The target is a carboxylesterase from Archaea.

Target sequence: MRDPLVVEPSGEHDSSIIWMHGLGASAFDFYDMPRIIQRPGTRWIFPNAPVRPVTLNNGWKMPSWFDIRFLAESPEDRGRECPVEAEESSQIIRSLIQSEHEKGIPYDRIVLVGFSQGGAMSLYTGCRYPNRLGGMICLSGYLLFHDTHMGDSNDANRNTPILICHGNRDDMVPFWAAQESFHFLKEGGWPVDFEEYPIFHEISMSEIEKVGNFLSDILD

Starting nanobody, numbered sequentially along the chain: QVQLQESGGGLVQPGGSLRLSCAASGFTFSDYIMSWVRQAPGEGREWVSDINSAGDLAFYADSVKGRFTIARDNVKNTLYLLMDSLKSDDTAVYYCARPAKRRFGGDYIPYHWGQGTQVTVSS

Every structure and every gain or loss in binding described here is a prediction, not a measurement.

N52T versus the starting design: predicted binding is far weaker. The binder's Asn52, in CDR2, rests against the target's Phe28. With threonine there, the complex can no longer be modelled with confidence, so there are no new contacts to compare. Threonine branches close to the backbone and lacks asparagine's amide, and either difference could disturb the loop beside the aromatic ring. The starting design remains the incumbent.

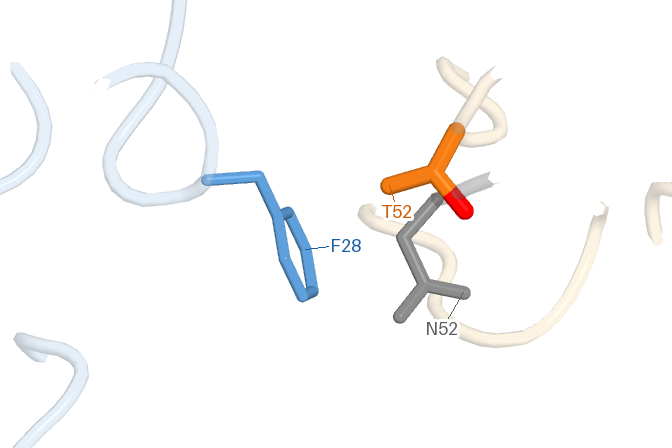
N52T beside the target's Phe28, with the old side chain in gray, the new one in orange and the target in blue. These views use one predicted model apiece and draw its polar contacts as dashes; the text goes by what most predictions agree on, which may be fewer bonds.

With Y111F, the binder is predicted to hold the target less firmly. Tyr111, in CDR3, forms a hydrogen bond to the backbone of the target's Gly24. Phenylalanine lacks the hydroxyl and leans on the target's Trp60 instead. Elsewhere, the binder's Val37 and Asp107 reach the target's Trp60 and Leu23, respectively, while its Lys101 loses a salt bridge to the target's Asp29. The added contacts apparently fail to make up for the lost polar ones, and Tyr111 stays.

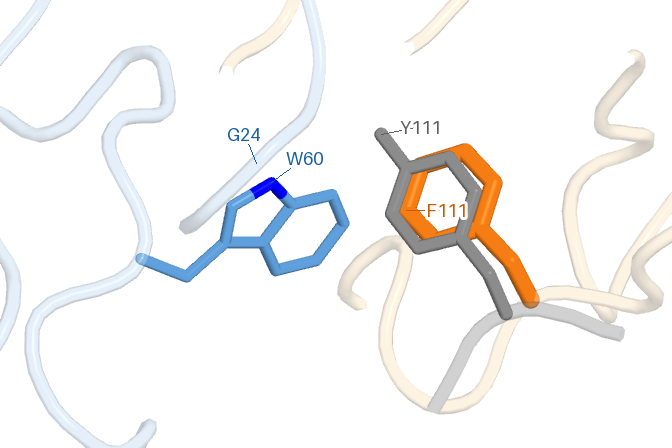
Y111F with the target's Gly24 and Trp60.

Binding is computed for D50Y, which hurts it badly. The binder's Asp50, in CDR2, also lies against the target's Phe28. An aromatic neighbour might seem a natural match for that ring, but the variant yields no reliable binding arrangement. Exchanging a short acidic side chain for a bulky one may upset the local fit. The change is discarded.

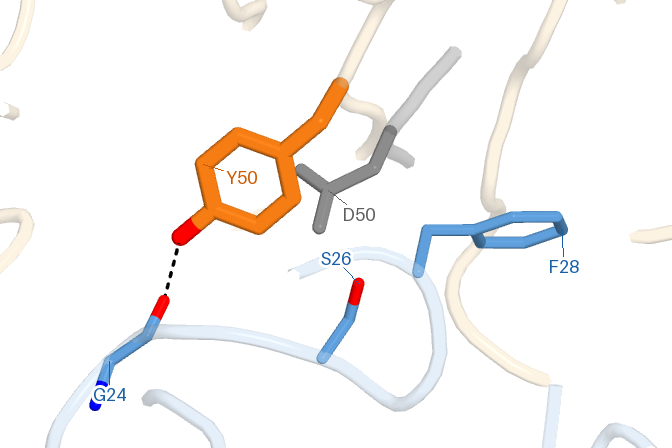
D50Y with the target's Gly24, Ser26 and Phe28.

P110S versus the incumbent: predicted binding is stronger. Neither proline nor serine at this CDR3 position keeps a lasting contact with the target. The adjacent Ile109 shifts from the target's Met62 to its Met172, and the binder's Lys101 again loses its salt bridge to the target's Asp29, which therefore looks dispensable. Releasing proline's backbone constraint may let the loop settle better, though the contacts alone do not explain the gain. This variant becomes the incumbent.

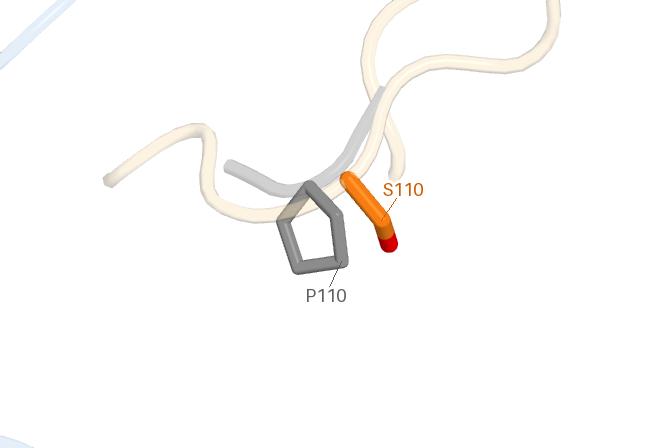
P110S, with no target residue close enough to be drawn.

With N52I, the binder is expected to hold the target far less firmly. Where Asn52 meets the target's Phe28, isoleucine offers more hydrophobic surface, yet the binder can no longer be placed with confidence. Isoleucine shares threonine's branching at the β-carbon, suggesting that the site dislikes this shape or depends on the amide. Asn52 is retained.

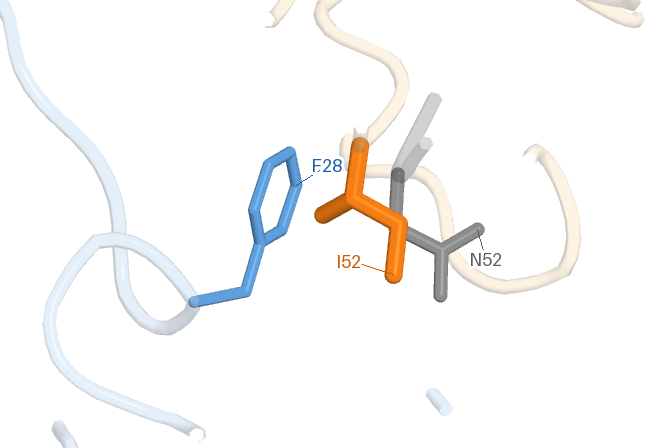
N52I beside the target's Phe28.

Binding is modelled for L57P, which greatly weakens it. The binder's Leu57, in CDR2, nestles against the target's Leu5, Phe28 and Tyr31, a patch well suited to an aliphatic side chain. No dependable complex emerges with proline, which has less reach, lacks a backbone NH and may distort the loop. The incumbent stands.

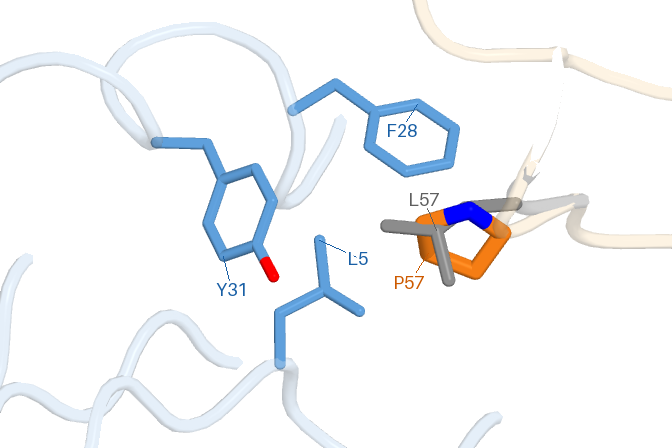
L57P with the target's Leu5, Phe28 and Tyr31.

R102K versus the incumbent: computed binding is stronger. The change preserves a positive charge in CDR3, and neither side chain touches the target consistently. The binder's Ile109 exchanges the target's Met172 for its Asn57, hinting at a small adjustment of the loop, but the cause of the gain is unclear. R102K is carried forward with P110S.

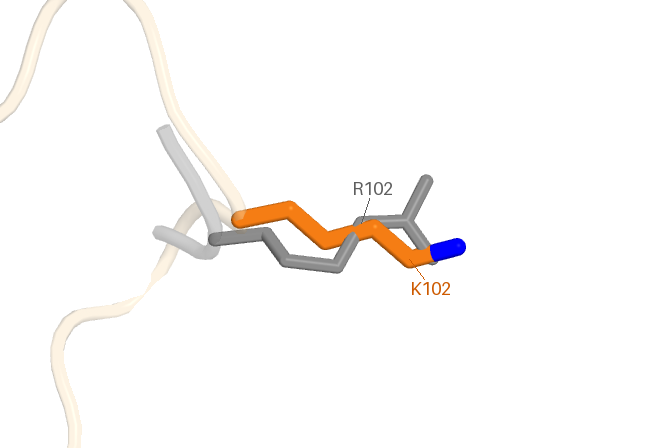
R102K, with no target residue near enough to appear.

With G106Y, the binder is predicted to hold the target more firmly. Gly106, in CDR3, offers only a hydrogen bond from its backbone to the target's Asp29. Tyrosine keeps that bond, lies against the target's Ala25 and Asp29, and hydrogen-bonds to its Ser26. The ring plausibly covers surface that glycine leaves unused, outweighing the loss of contact between the binder's Ile109 and the target's Asn57. G106Y joins the incumbent.

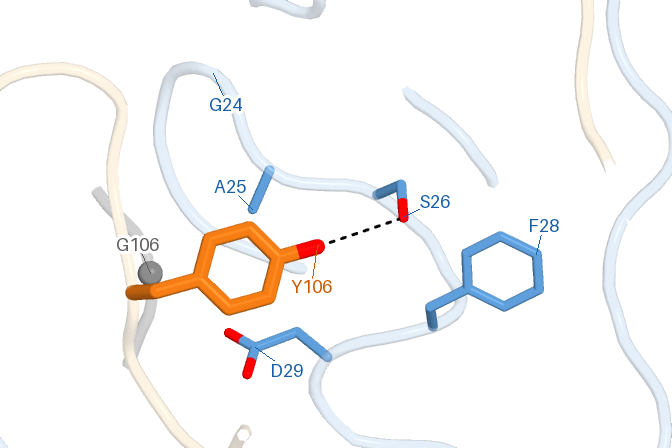
G106Y with the target's Gly24, Ala25, Ser26, Phe28 and Asp29.

Binding is computed for D50R together with G105E, a pair that weakens it severely. In the incumbent, Asp50 touches the target's Phe28, and the backbone of Gly105, in CDR3, bonds to the target's Asp29. The variant gives no trustworthy structure of the complex. Arginine adds bulk and reverses a charge, while glutamate restricts a flexible backbone and may repel Asp29. Either could be responsible, and neither is kept.

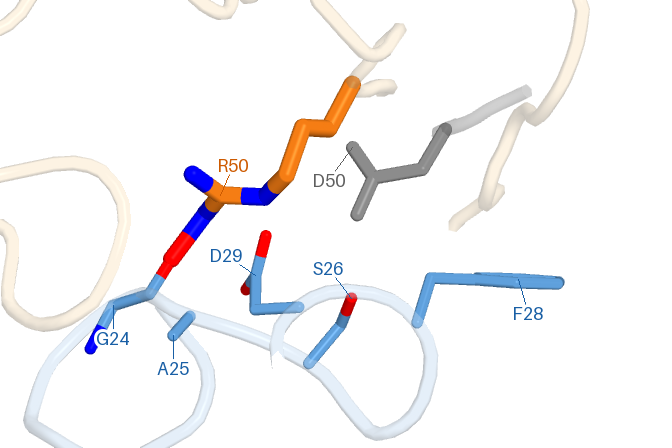
D50R with the target's Gly24, Ala25, Ser26, Phe28 and Asp29.

D50Y with Y108S versus the incumbent: predicted binding is far weaker. This time Tyr50 finds a place against the target's Met1, Ser26, Phe28 and Pro63 and bonds to the backbone of its Gly24. However, the binder's Trp47 moves from the target's Arg2 and Val51 to its Trp60 and Met62, and the binder's Phe59 also loses Arg2.

In CDR3, Tyr108 lies against the target's Leu23, Asn57, Trp60 and Met62. Serine keeps a hydrogen bond to Asn57 and adds a main-chain bond with Leu23, but of the packing only that with Met62 survives. Displaced neighbours around position 50 and reduced coverage at 108 may both contribute. Both changes are dropped.

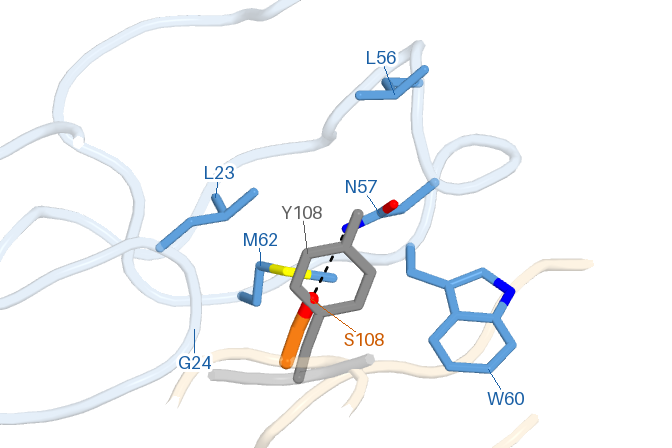
Y108S with the target's Leu23, Gly24, Leu56, Asn57, Trp60 and Met62.

With F104R, the binder is expected to hold the target much less firmly. Phe104, in CDR3, sits among the target's Phe30, Asp32, Met33, Ile36 and Ile208, a largely hydrophobic helical surface, while its backbone hydrogen-bonds to the target's Asp29. Arginine gains a salt bridge with Asp32 but gives up Ile36 and those backbone bonds. The binder's Tyr106 also loses its bond to the target's Ser26. An ion pair appears to be poor compensation for a well-seated ring, and Phe104 stays.

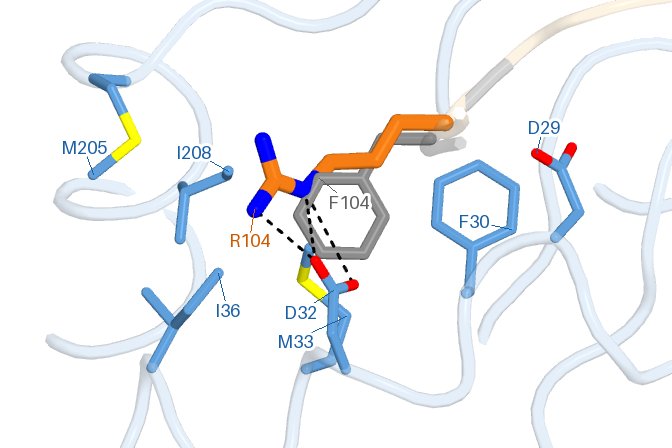
F104R with the target's Asp29, Phe30, Asp32, Met33, Ile36 and Ile208.

Binding is modelled for K101R together with Y108P, a combination that helps it. Arg101 preserves the salt bridge that the incumbent's Lys101 makes with the target's Glu202. Pro108 keeps tyrosine's contact with the target's Trp60 and adds Gly24, while giving up Leu23, Asn57 and Met62.

Elsewhere, the binder's Trp47 and Phe104 gain the target's Met62 and Ile203, respectively. The binder's Leu57 leaves the target's Tyr31, and Tyr106 loses its bond to the target's Ser26. Proline may hold CDR3 in a favorable shape, or arginine may pair better with Glu202, but their effects cannot be separated. Both enter the incumbent.

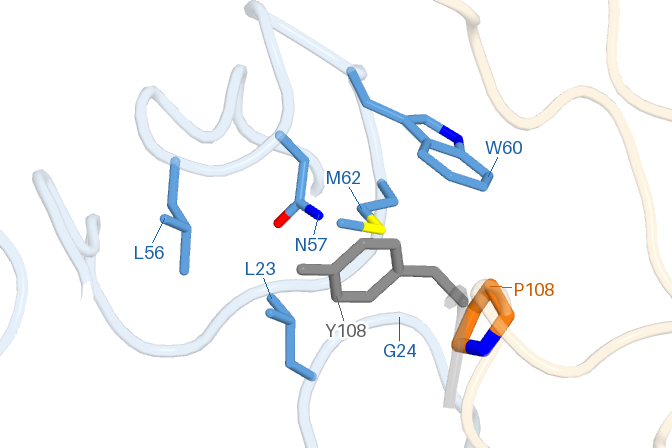
Y108P with the target's Leu23, Gly24, Leu56, Asn57, Trp60 and Met62.

F104Y with I109L versus the incumbent: computed binding is far weaker. Tyr104 gains a hydrogen bond to the target's Asp32 and leans on its Asp29, but loses phenylalanine's contacts with Ile36 and Ile208 and its bond to the Asp29 main chain. The binder's Tyr106, Pro108 and Trp47 also lose interactions with the target's Asp29, Trp60 and Met62, respectively. Residue 109 only grazes the target, whether isoleucine or leucine. The hydroxyl may draw the ring out of its hydrophobic seat, although an effect of Leu109 on the loop cannot be excluded. Neither change is kept.

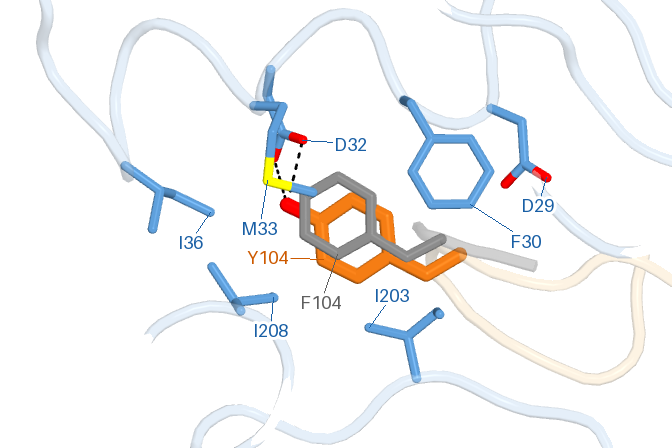
F104Y with the target's Asp29, Phe30, Asp32, Met33, Ile36, Ile203 and Ile208.

With Y106T, the binder is predicted to hold the target less firmly. Threonine retains the backbone bond and packing with the target's Asp29, and even adds a side-chain hydrogen bond to it, but no longer reaches the target's Ala25. The binder's Pro108 gains the target's Leu23, while its Trp47 loses the target's Met62. Since tyrosine fares better than both glycine and threonine, the reach of its ring probably matters more than an extra polar bond. Tyr106 remains.

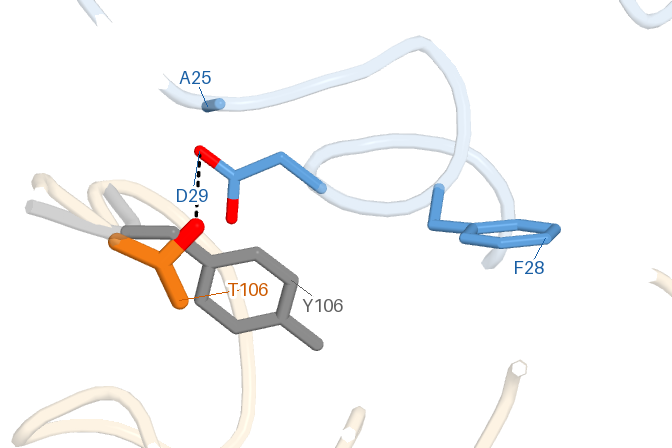
Y106T with the target's Ala25, Phe28 and Asp29.

Binding is computed for R103Y, which hurts it greatly. Arg103, in CDR3, only brushes the target's Asp29, Asp32 and Ile36, and tyrosine makes no persistent contact. Next door, however, Phe104 loses its backbone hydrogen bonds to Asp29. The binder's Trp47 also leaves the target's Met62, while its Leu57 regains the target's Tyr31. Arginine may help position the loop through attraction to the nearby aspartates, even without a steady salt bridge. The incumbent is unchanged.

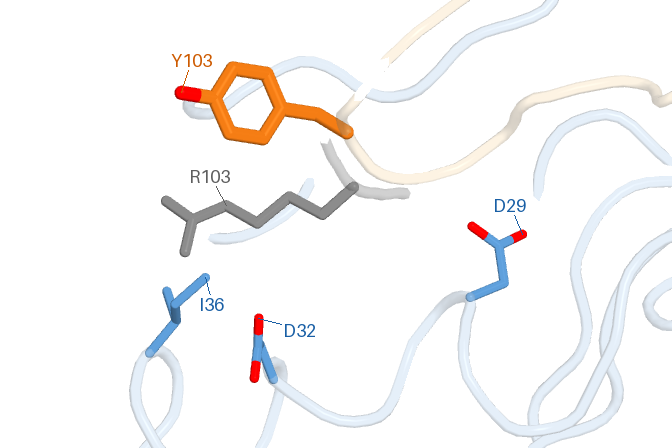
R103Y with the target's Asp29, Asp32 and Ile36.

The best design overall carries K101R, R102K, G106Y, Y108P and P110S, all in CDR3. It is predicted to bind far more strongly than the starting nanobody, and its interface is modelled with confidence.

Final sequence: QVQLQESGGGLVQPGGSLRLSCAASGFTFSDYIMSWVRQAPGEGREWVSDINSAGDLAFYADSVKGRFTIARDNVKNTLYLLMDSLKSDDTAVYYCARPARKRFGYDPISYHWGQGTQVTVSS

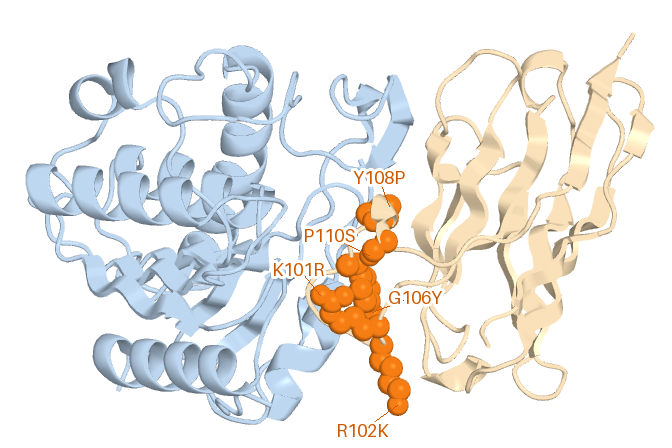
The whole final complex, with the target in pale blue, the binder in pale orange and the side chains that differ from the start as orange spheres.

The predictions favor a binder that surrounds the target's Phe28 and offers backbone hydrogen bonds to the adjacent Asp29. The binder's Ile33, Asp50, Asn52, Leu57 and Phe59 gather around Phe28, with compact polar residues preferred at 50 and 52 and leucine at 57. Framework residues Arg45, Glu46, Trp47 and Trp113 meet the target's strand around Trp60 and Lys61, though no variant tests them.

In CDR3, the predictions favor phenylalanine at 104 for the hydrophobic helical surface and tyrosine at 106 to reach the target's Ala25, with the backbone of residues 104 to 106 bonded to Asp29. They also favor arginine at 103, lysine at 102, serine at 110 and tyrosine at 111. Arg101, facing the target's Glu202, and Pro108, against its Gly24 and Trp60, are supported only as a pair.

The changes to avoid are bulky residues at 50, β-branched ones at 52, proline at 57, and a charge or probably even a hydroxyl at 104. On this target, a new hydrogen bond or salt bridge is not predicted to pay when it costs an aromatic ring its seat or loosens the backbone's hold on Asp29.